# Nanobody design against a Nocardia DUF732 domain-containing protein

The target was a DUF732 domain-containing protein from Nocardia, possibly a single domain of it.

Target sequence: EAPERPQPVPTEAVPPADTSGLSAKDKRFLDELAKQGITPSTPDIALSIGAYVCQGTAAGASDQDLMTFVNAMAGSDPSFDPSKMPVEKAGQIYITTARATYCQ

Starting nanobody (VHH), numbered sequentially along the chain: QVQLVESGGGLVQAGGSLRLSCAASGSSFTTLAEGWYRQAPGKQRELVATIIGGVRIMYADSVKGRFTISRDNAKNTVYLQMNSLKPEDTAVYYCRHLVRRGGEYEFYWGQGTQVTVSS

Backbone model:
């Protein structure tokens, strides 16, 4: 492929996150993100990232395989401030936290 | 650098439609995310719709089913089709790209285009 787009893990559309009925797992993931300094502008953005990480992890993706796409998603959050945290750090927090909580 | 030019905003009656366009120009960059954000008077800027990595689409709940984001790779242009417009959709709409250039992540915004939905 000629374009320098990221190499996404299988990217079949993750169903839109369930919007109003946050599960206990959803809440744990969001809470752990907040402890690490990630406060998404809406739960939907964070849950979409978590789902991507879990789908990729189930398909055998490494952190490196996921990183560029996760960084792009984290950086797309309107509340994300690159002057306060590098987007690469935010992306790693998402990957690590999702695997520890959301993907379980 | 990267330049983004929005077009297609305007005044429309509730229930109507508009299509926004955002053409990206520049060299030596890889687009990682592209999308639309809006800011209504007195409110914080919010995500409307975004395409991540050219394949994953996210929408704000308030626009799901009414707005559709798409892209034309040949024209390096992203579109927002806005149907069933409501007065609550009134805002300045901004195109935004997250790109990678020389190993760095860079954020670019358009100047914004006004969308006004009259009741």
């Amino acid at each position: 492929e000629a374009p320098e787009r990221p190499q996404p893990v299988p990217t079949e559309a993750v169903p839109p996150a369930d919007t109003s009925g946050l599960s206990a797992k959803d809440k744990r993931f969001l809470d752990e993100l907040a402890k690490q300094g990630i406060t998404p502008s809406t739960p939907d953005i964070a849950l979409s990232i978590g789902a991507y990480v879990c789908q990729g992890t189930a398909a055998g993706a490494s952190d490196q395989d996921l990183m560029t796409f996760v960084n792009a998603m984290a950086g797309s959050d309107p509340s994300f401030d690159p002057s306060k945290m590098p987007v690469e750090k935010a992306g790693q927090i998402y990957i690590t936290t999702a695997r520890a909580t959301y993907c379980q | 650098q990267v330049q983004l030019v929005e077009s297609g905003g305007g005044l429309v009656q509730a229930g109507g439609s508009l299509r926004l366009s955002c053409a990206a120009s520049g060299s030596s960059f890889t687009t990682l995310a592209e999308g639309w954000y809006r800011q209504a008077p007195g409110k914080q800027r919010e995500l409307v719709a975004t395409i991540i990595g050219g394949v994953r689409i996210m929408y704000a709940d308030s626009v799901k089913g009414r707005f559709t984001i798409s892209r034309d790779n040949a024209k390096n242009t992203v579109y927002l089709q806005m149907n069933s417009l409501k007065p609550e959709d009134t805002a300045v709409y901004y195109c935004r790209h997250l790109v990678r250039r020389g190993g760095e992540y860079e954020f670019y915004w358009g100047q914004g285009t006004q969308v006004t939905v009259s009741s």

All structures and binding outcomes described here were computed by a model, and none was measured.

## Round 1: L32I

L32I made the nanobody less likely to bind, by the model, than the starting design, which served as the reference. Leu32, in CDR1, had only grazed the target's Thr68 and Ala72, and with isoleucine the model could not place the binder reliably. Isoleucine branches closer to the backbone and may have disturbed the loop, but such faint contacts did not explain the result.

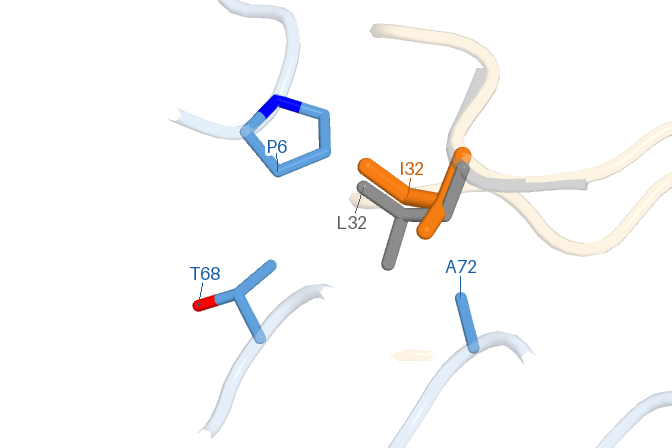
L32I near the target's Thr68 and Ala72, with the old side chain in gray, the new one in orange and target residues in blue. Throughout, dashed lines are the polar contacts of just the one model drawn; the discussion ignores those that don't recur across predictions.

## Round 2: R96T

With R96T, the modelled interface deteriorated. Arg96, in CDR3, had hydrogen-bonded to the backbone of the target's Gly75, in a helix. Arginine can deliver hydrogen-bond donors to a backbone carbonyl at the end of a long, flexible side chain. Threonine was probably too short to do the same, and the variant had no dependable binding position.

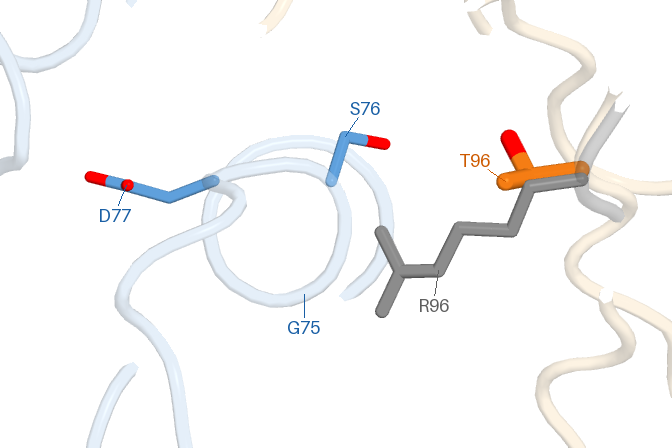
R96T beside the target's Gly75, Ser76 and Asp77.

## Round 3: R96N

R96N left the binder less likely to bind, by the model. No convincing complex was predicted once Arg96 and its bond to the target's Gly75 backbone were removed. Asparagine can also donate hydrogen bonds, but it is neutral and much shorter, so polarity alone did not seem to be enough.

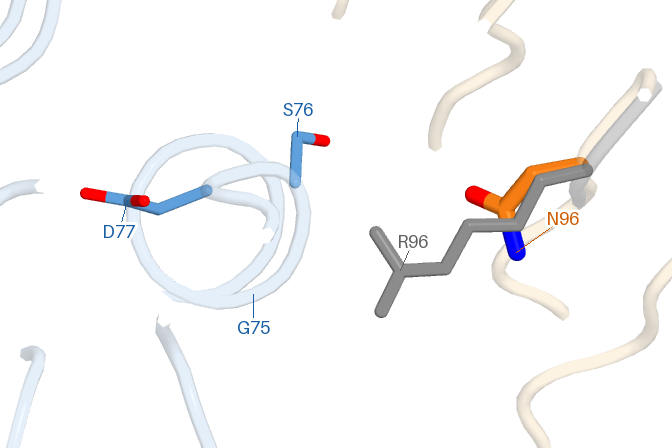
R96N with Gly75, Ser76 and Asp77 of the target.

## Round 4: R96G

The modelled interface deteriorated with R96G. Glycine left no side chain to reach the target's Gly75, and the binder's placement became uncertain. The added backbone freedom may also have loosened the base of CDR3, although the loss of arginine itself was the simpler explanation. Arg96 was kept.

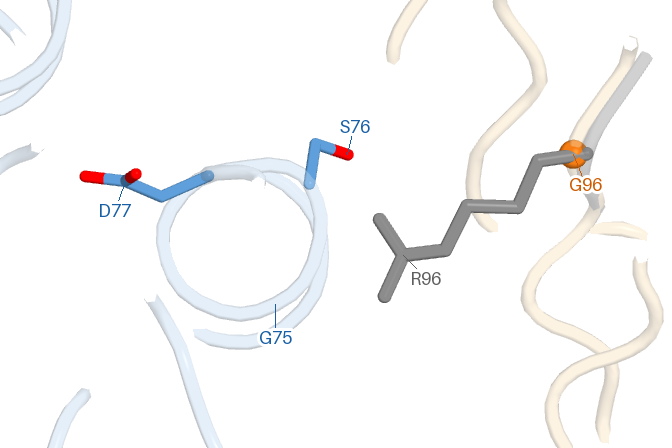
R96G and the target segment from Gly75 to Asp77.

## Round 5: F107N

By the model, F107N was less likely to bind than the reference. The ring of Phe107, in CDR3, had rested against the target's Gly75 and the loop residues Phe80 and Pro82. Glycine and proline offer good surfaces for an aromatic face. A small, polar asparagine presumably could not cover this patch, and no reliable arrangement emerged.

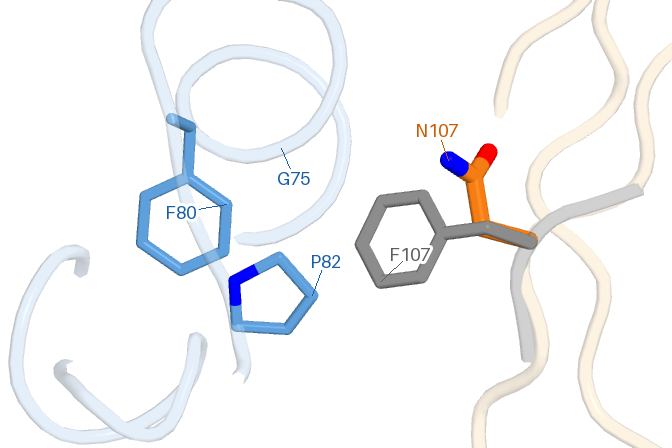
F107N next to the target's Gly75, Phe80 and Pro82.

## Round 6: L32Y

L32Y caused the modelled interface to deteriorate. Tyrosine put a large ring where the CDR1 leucine had lightly brushed the target's Thr68 and Ala72, and the model no longer settled on a complex. Since isoleucine had also fared worse, leucine's particular shape may have mattered, though the contacts did not show how.

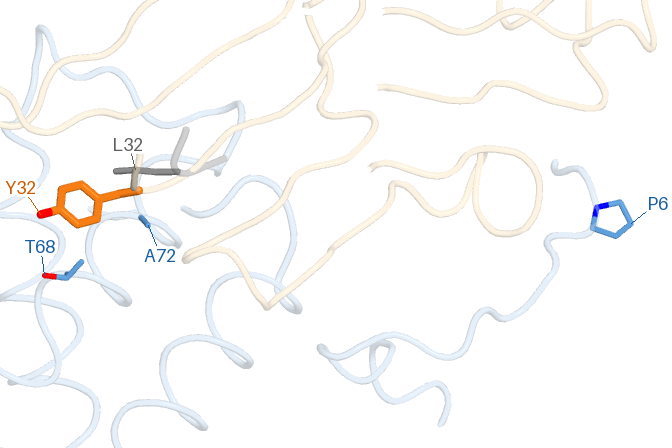
L32Y with the target's Pro6, Thr68 and Ala72.

## Round 7: Y105R

The Y105R variant was less likely to bind, according to the model. Tyr105, in CDR3, had hydrogen-bonded to the target's Asn71 while lying against Asn71, Val87 and Glu88. Arginine might in principle have paired with Glu88, but the predicted placement was unreliable. The site appeared to favor tyrosine's combination of a flat ring and a polar tip.

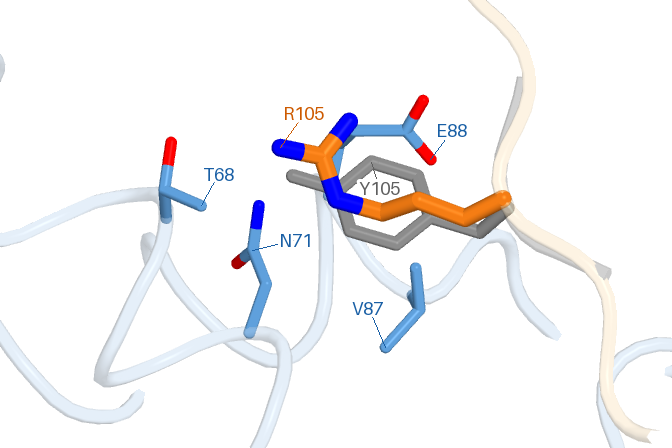
Y105R among the target's Thr68, Asn71, Val87 and Glu88.

## Round 8: G53A

G53A left the modelled interface about as good as before. Gly53, in CDR2, had made only marginal contact with the target's Phe69, whereas alanine's methyl group sat against it. The position evidently tolerated a side chain, but the added nonpolar surface was perhaps too small to matter. The reference kept glycine.

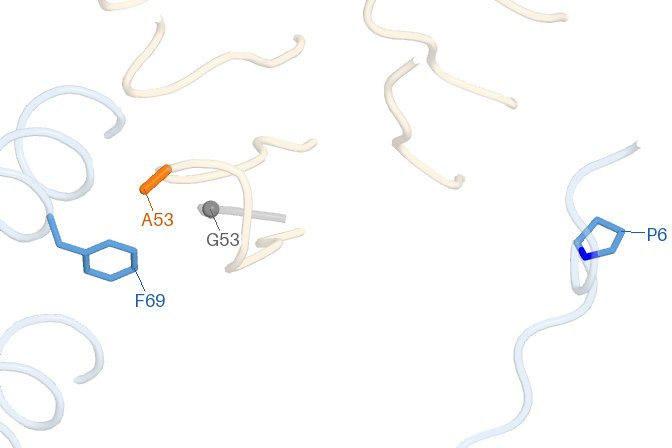
G53A with Pro6 and Phe69 of the target.

## Round 9: I52T

With I52T, the nanobody was less likely to bind, by the model. Ile52, in CDR2, had nestled against Phe69, Ala72 and Met73, a nonpolar face of the target's helix. Threonine kept the branching but was smaller and brought a hydroxyl, and it yielded no trustworthy complex. This face probably needed more hydrophobic bulk.

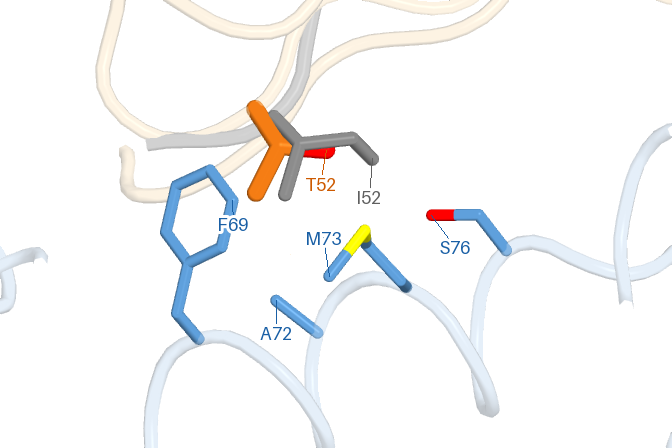
I52T facing the target's Phe69, Ala72, Met73 and Ser76.

## Round 10: F107M

F107M made the modelled interface deteriorate. Methionine preserved the nonpolar character of Phe107, yet the model could not dock the variant with confidence. A flexible chain seemed a poor substitute for a rigid, flat ring against the target's Gly75, Phe80 and Pro82, suggesting that shape mattered as well as hydrophobicity.

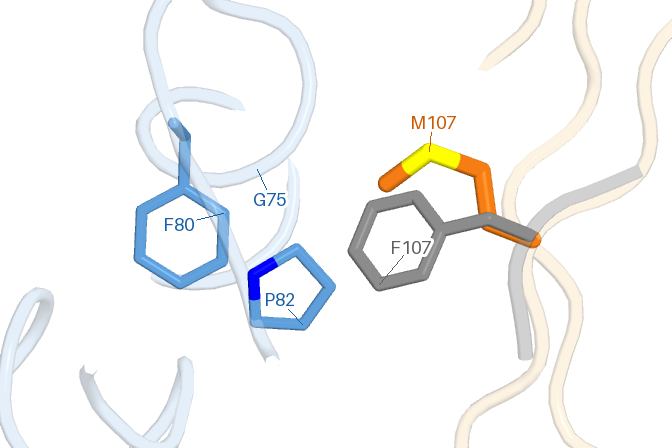
F107M against Gly75, Phe80 and Pro82 of the target.

## Round 11: T50V

T50V improved the modelled interface greatly and became the new reference. Both threonine and valine at this CDR2 position only skimmed the target's Ser76, but the binder's framework residue Tyr37 now also pressed against that serine. Exchanging a hydroxyl for a methyl group of similar size may have removed a poorly satisfied polar group and let the surfaces sit closer. The small change in contacts did not fully explain so large a gain.

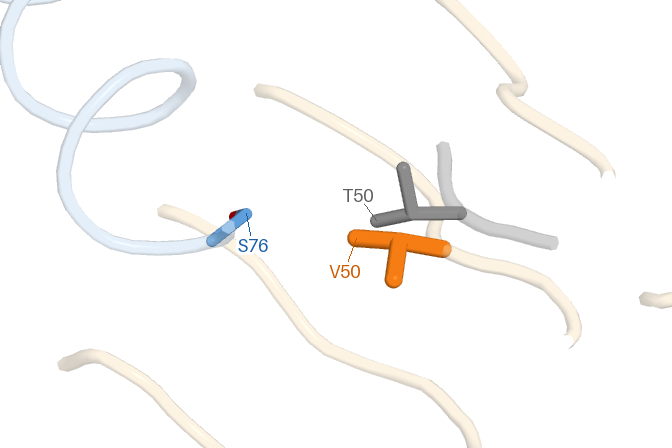
T50V beside the target's Ser76.

## Round 12: G53M

Added to the Val50 reference, G53M made the binder more likely to bind, by the model. Where glycine had hardly reached the target's Phe69, methionine lay against both Thr68 and Phe69. The framework residue Leu47 also gained contact with the target's Ile45. Alanine had made little difference in the earlier background, so methionine's longer nonpolar reach was a plausible cause. The design carrying T50V + G53M became the reference.

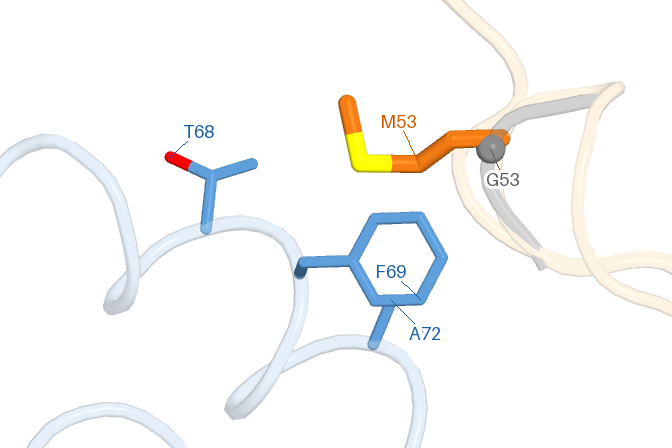
G53M with the target's Thr68, Phe69 and Ala72.

## Round 13: L98W

The modelled interface deteriorated sharply with L98W. Leu98, in CDR3, had rested on the target's Ala72, and tryptophan spread over Asn71, Gly75 and Val87 as well. In the framework, Leu47 gained contact with the target's Ser76, and Asp61 met the target's Asp44, forming a backbone hydrogen bond.

However, the binder's Tyr105 lost both its hydrogen bond and its packing with Asn71, and Leu32 lost a contact it had by then made with Thr68. The bulky ring seemed to gain its contacts by displacing more useful ones.

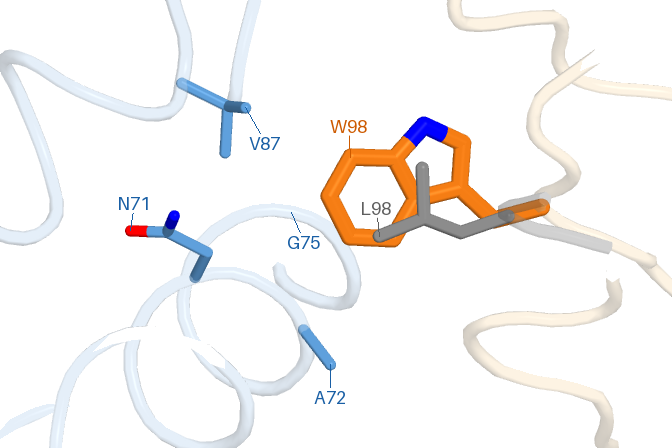
L98W among the target's Asn71, Ala72, Gly75 and Val87.

## Round 14: R96Y

R96Y was far less likely to bind than the reference, by the model. Tyrosine kept the hydrogen bond to the target's Gly75 backbone, and it also touched and hydrogen-bonded to Ser76. The framework residue Arg45 gained a bond to the backbone of the target's Pro78, while Tyr37 lost its packing against Ser76.

Reaching Gly75 was therefore not sufficient. Taken with the threonine, asparagine and glycine variants, this suggested that arginine's positive charge or its long, slender shape was also needed.

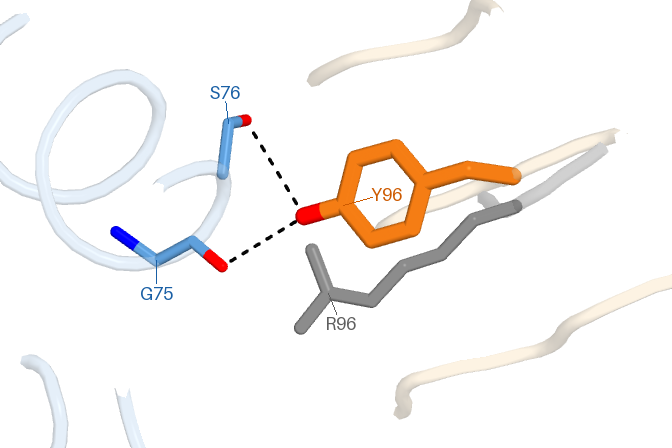
R96Y next to the target's Gly75 and Ser76.

## Round 15: Y108E

Y108E was about as likely to bind as the reference, by the model. Neither tyrosine nor glutamate at this CDR3 position made lasting contact with the target, which probably explained why such a different side chain mattered so little. The binder's Leu47 lost contact with the target's Ile45 at no clear cost. The replacement was not carried forward.

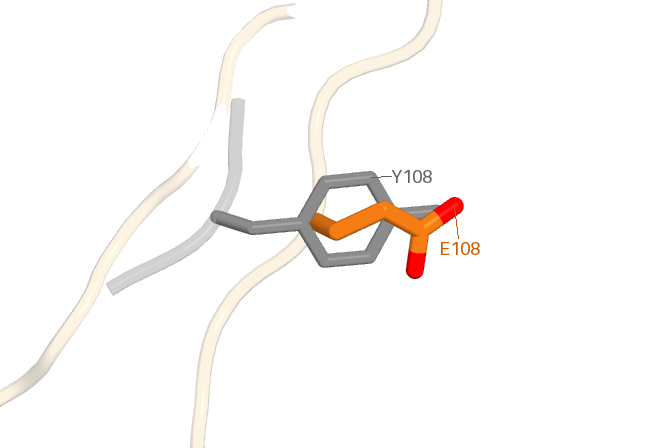
Y108E, with no target residue close enough to be drawn.

## Round 16: F107R

With F107R, the modelled interface deteriorated severely. In the reference, Phe107 covered the target's Gly75, Phe80, Pro82 and Val87. Arginine retained packing only against Pro82 and hydrogen-bonded to the Phe80 backbone, and the whole binder shifted. Its Met58 met the target's Ile45 and Arg96 bonded to Ser76, while Leu32 left Thr68. The new interactions apparently could not make up for losing an aromatic ring from a nonpolar patch.

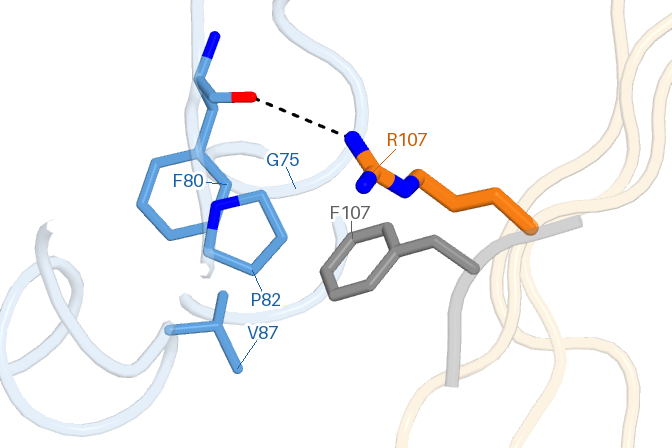
F107R with the target's Gly75, Phe80, Pro82 and Val87.

## Round 17: F107V

By the model, F107V left the nanobody less likely to bind. Valine only just reached the target's Pro82 and gave up the ring's contacts with Gly75, Phe80 and Val87, although the binder's Met53 gained contact with Ala72. Valine was probably too small to span the patch. As with asparagine, methionine and arginine, the result pointed to a need for a broad aromatic surface.

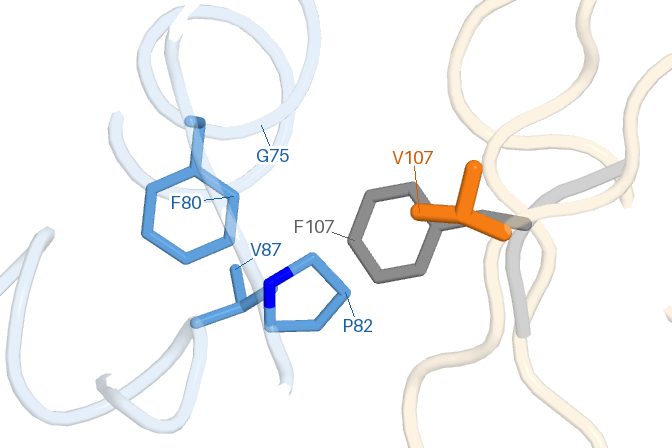
F107V near Gly75, Phe80, Pro82 and Val87 of the target.

## Round 18: I52A

I52A made the binder much less likely to bind, by the model. Alanine removed most of the side chain that had fitted against the target's Phe69, Ala72 and Met73, and no credible complex was predicted. Because alanine is nonpolar, this result and the threonine one together suggested that the site needed volume as well as hydrophobic character.

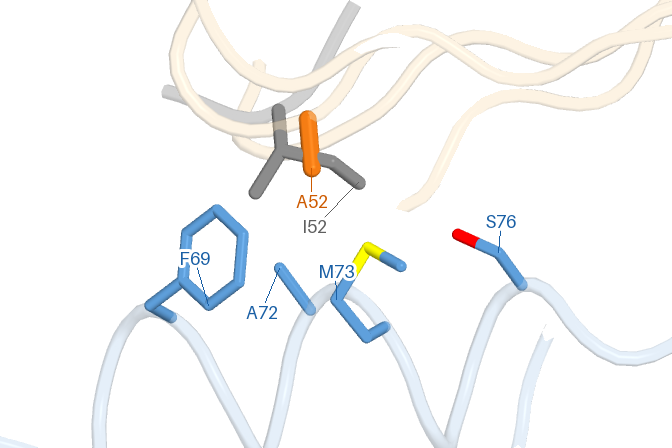
I52A opposite the target's Phe69, Ala72, Met73 and Ser76.

## Round 19: Y105L

The modelled interface deteriorated greatly with Y105L. Leucine could not reproduce tyrosine's hydrogen bond to the target's Asn71 and offered no ring to lay against Val87 and Glu88. The model found no secure placement for the variant. Neither arginine nor leucine had substituted for tyrosine, though these replacements did not separate the value of the ring from that of its hydroxyl.

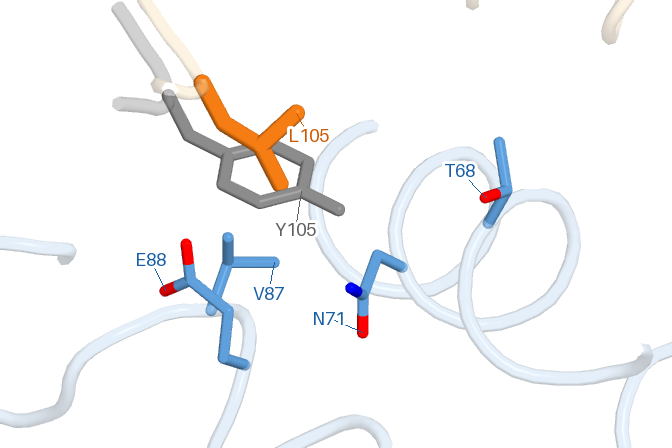
Y105L beside the target's Thr68, Asn71, Val87 and Glu88.

## The best design

The best design was the reference from round 12, carrying T50V + G53M, both in CDR2. By the model, it was far more likely to bind than the starting nanobody, although confidence in its predicted interface was moderate.

Final sequence: QVQLVESGGGLVQAGGSLRLSCAASGSSFTTLAEGWYRQAPGKQRELVAVIIMGVRIMYADSVKGRFTISRDNAKNTVYLQMNSLKPEDTAVYYCRHLVRRGGEYEFYWGQGTQVTVSS

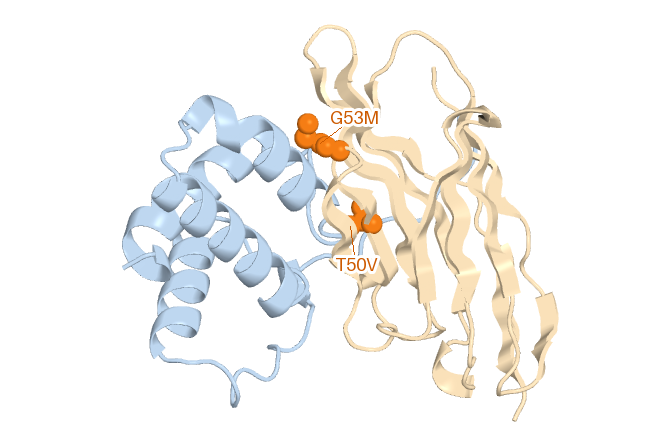
The whole final complex, with the target in pale blue, the binder in pale orange and the side chains that differ from the start as orange spheres.

## What the target wanted from a binder

The predictions favored a close, largely nonpolar fit along the target's helix from Thr68 to Ser76. In the binder's CDR2, that meant a bulky hydrophobic Ile52 against Phe69, Ala72 and Met73, a long nonpolar Met53 over Thr68 and Phe69, and valine rather than threonine at position 50, beside Ser76. Leucine was preferred to the alternatives tried at position 32, near Thr68, and at position 98, on Ala72.

In CDR3, the model favored Arg96 reaching the target's Gly75 backbone, Tyr105 bonding to Asn71 while lying against Val87 and Glu88, and the Phe107 ring covering Gly75, Phe80, Pro82 and Val87. The framework residues Tyr37 and Leu47 extended the interface onto the target's Pro78, but were not varied. Neither was the binder's Asp61, which remained close to the like-charged Asp44 of the target.

The predictions argued against shrinking position 52, replacing Arg96, removing the aromatic rings at 105 and 107, or crowding position 98 with tryptophan. Extra contacts and hydrogen bonds were not enough in themselves, and the model disfavored those that came at the expense of the existing fit along the target's helix and the loop that followed it.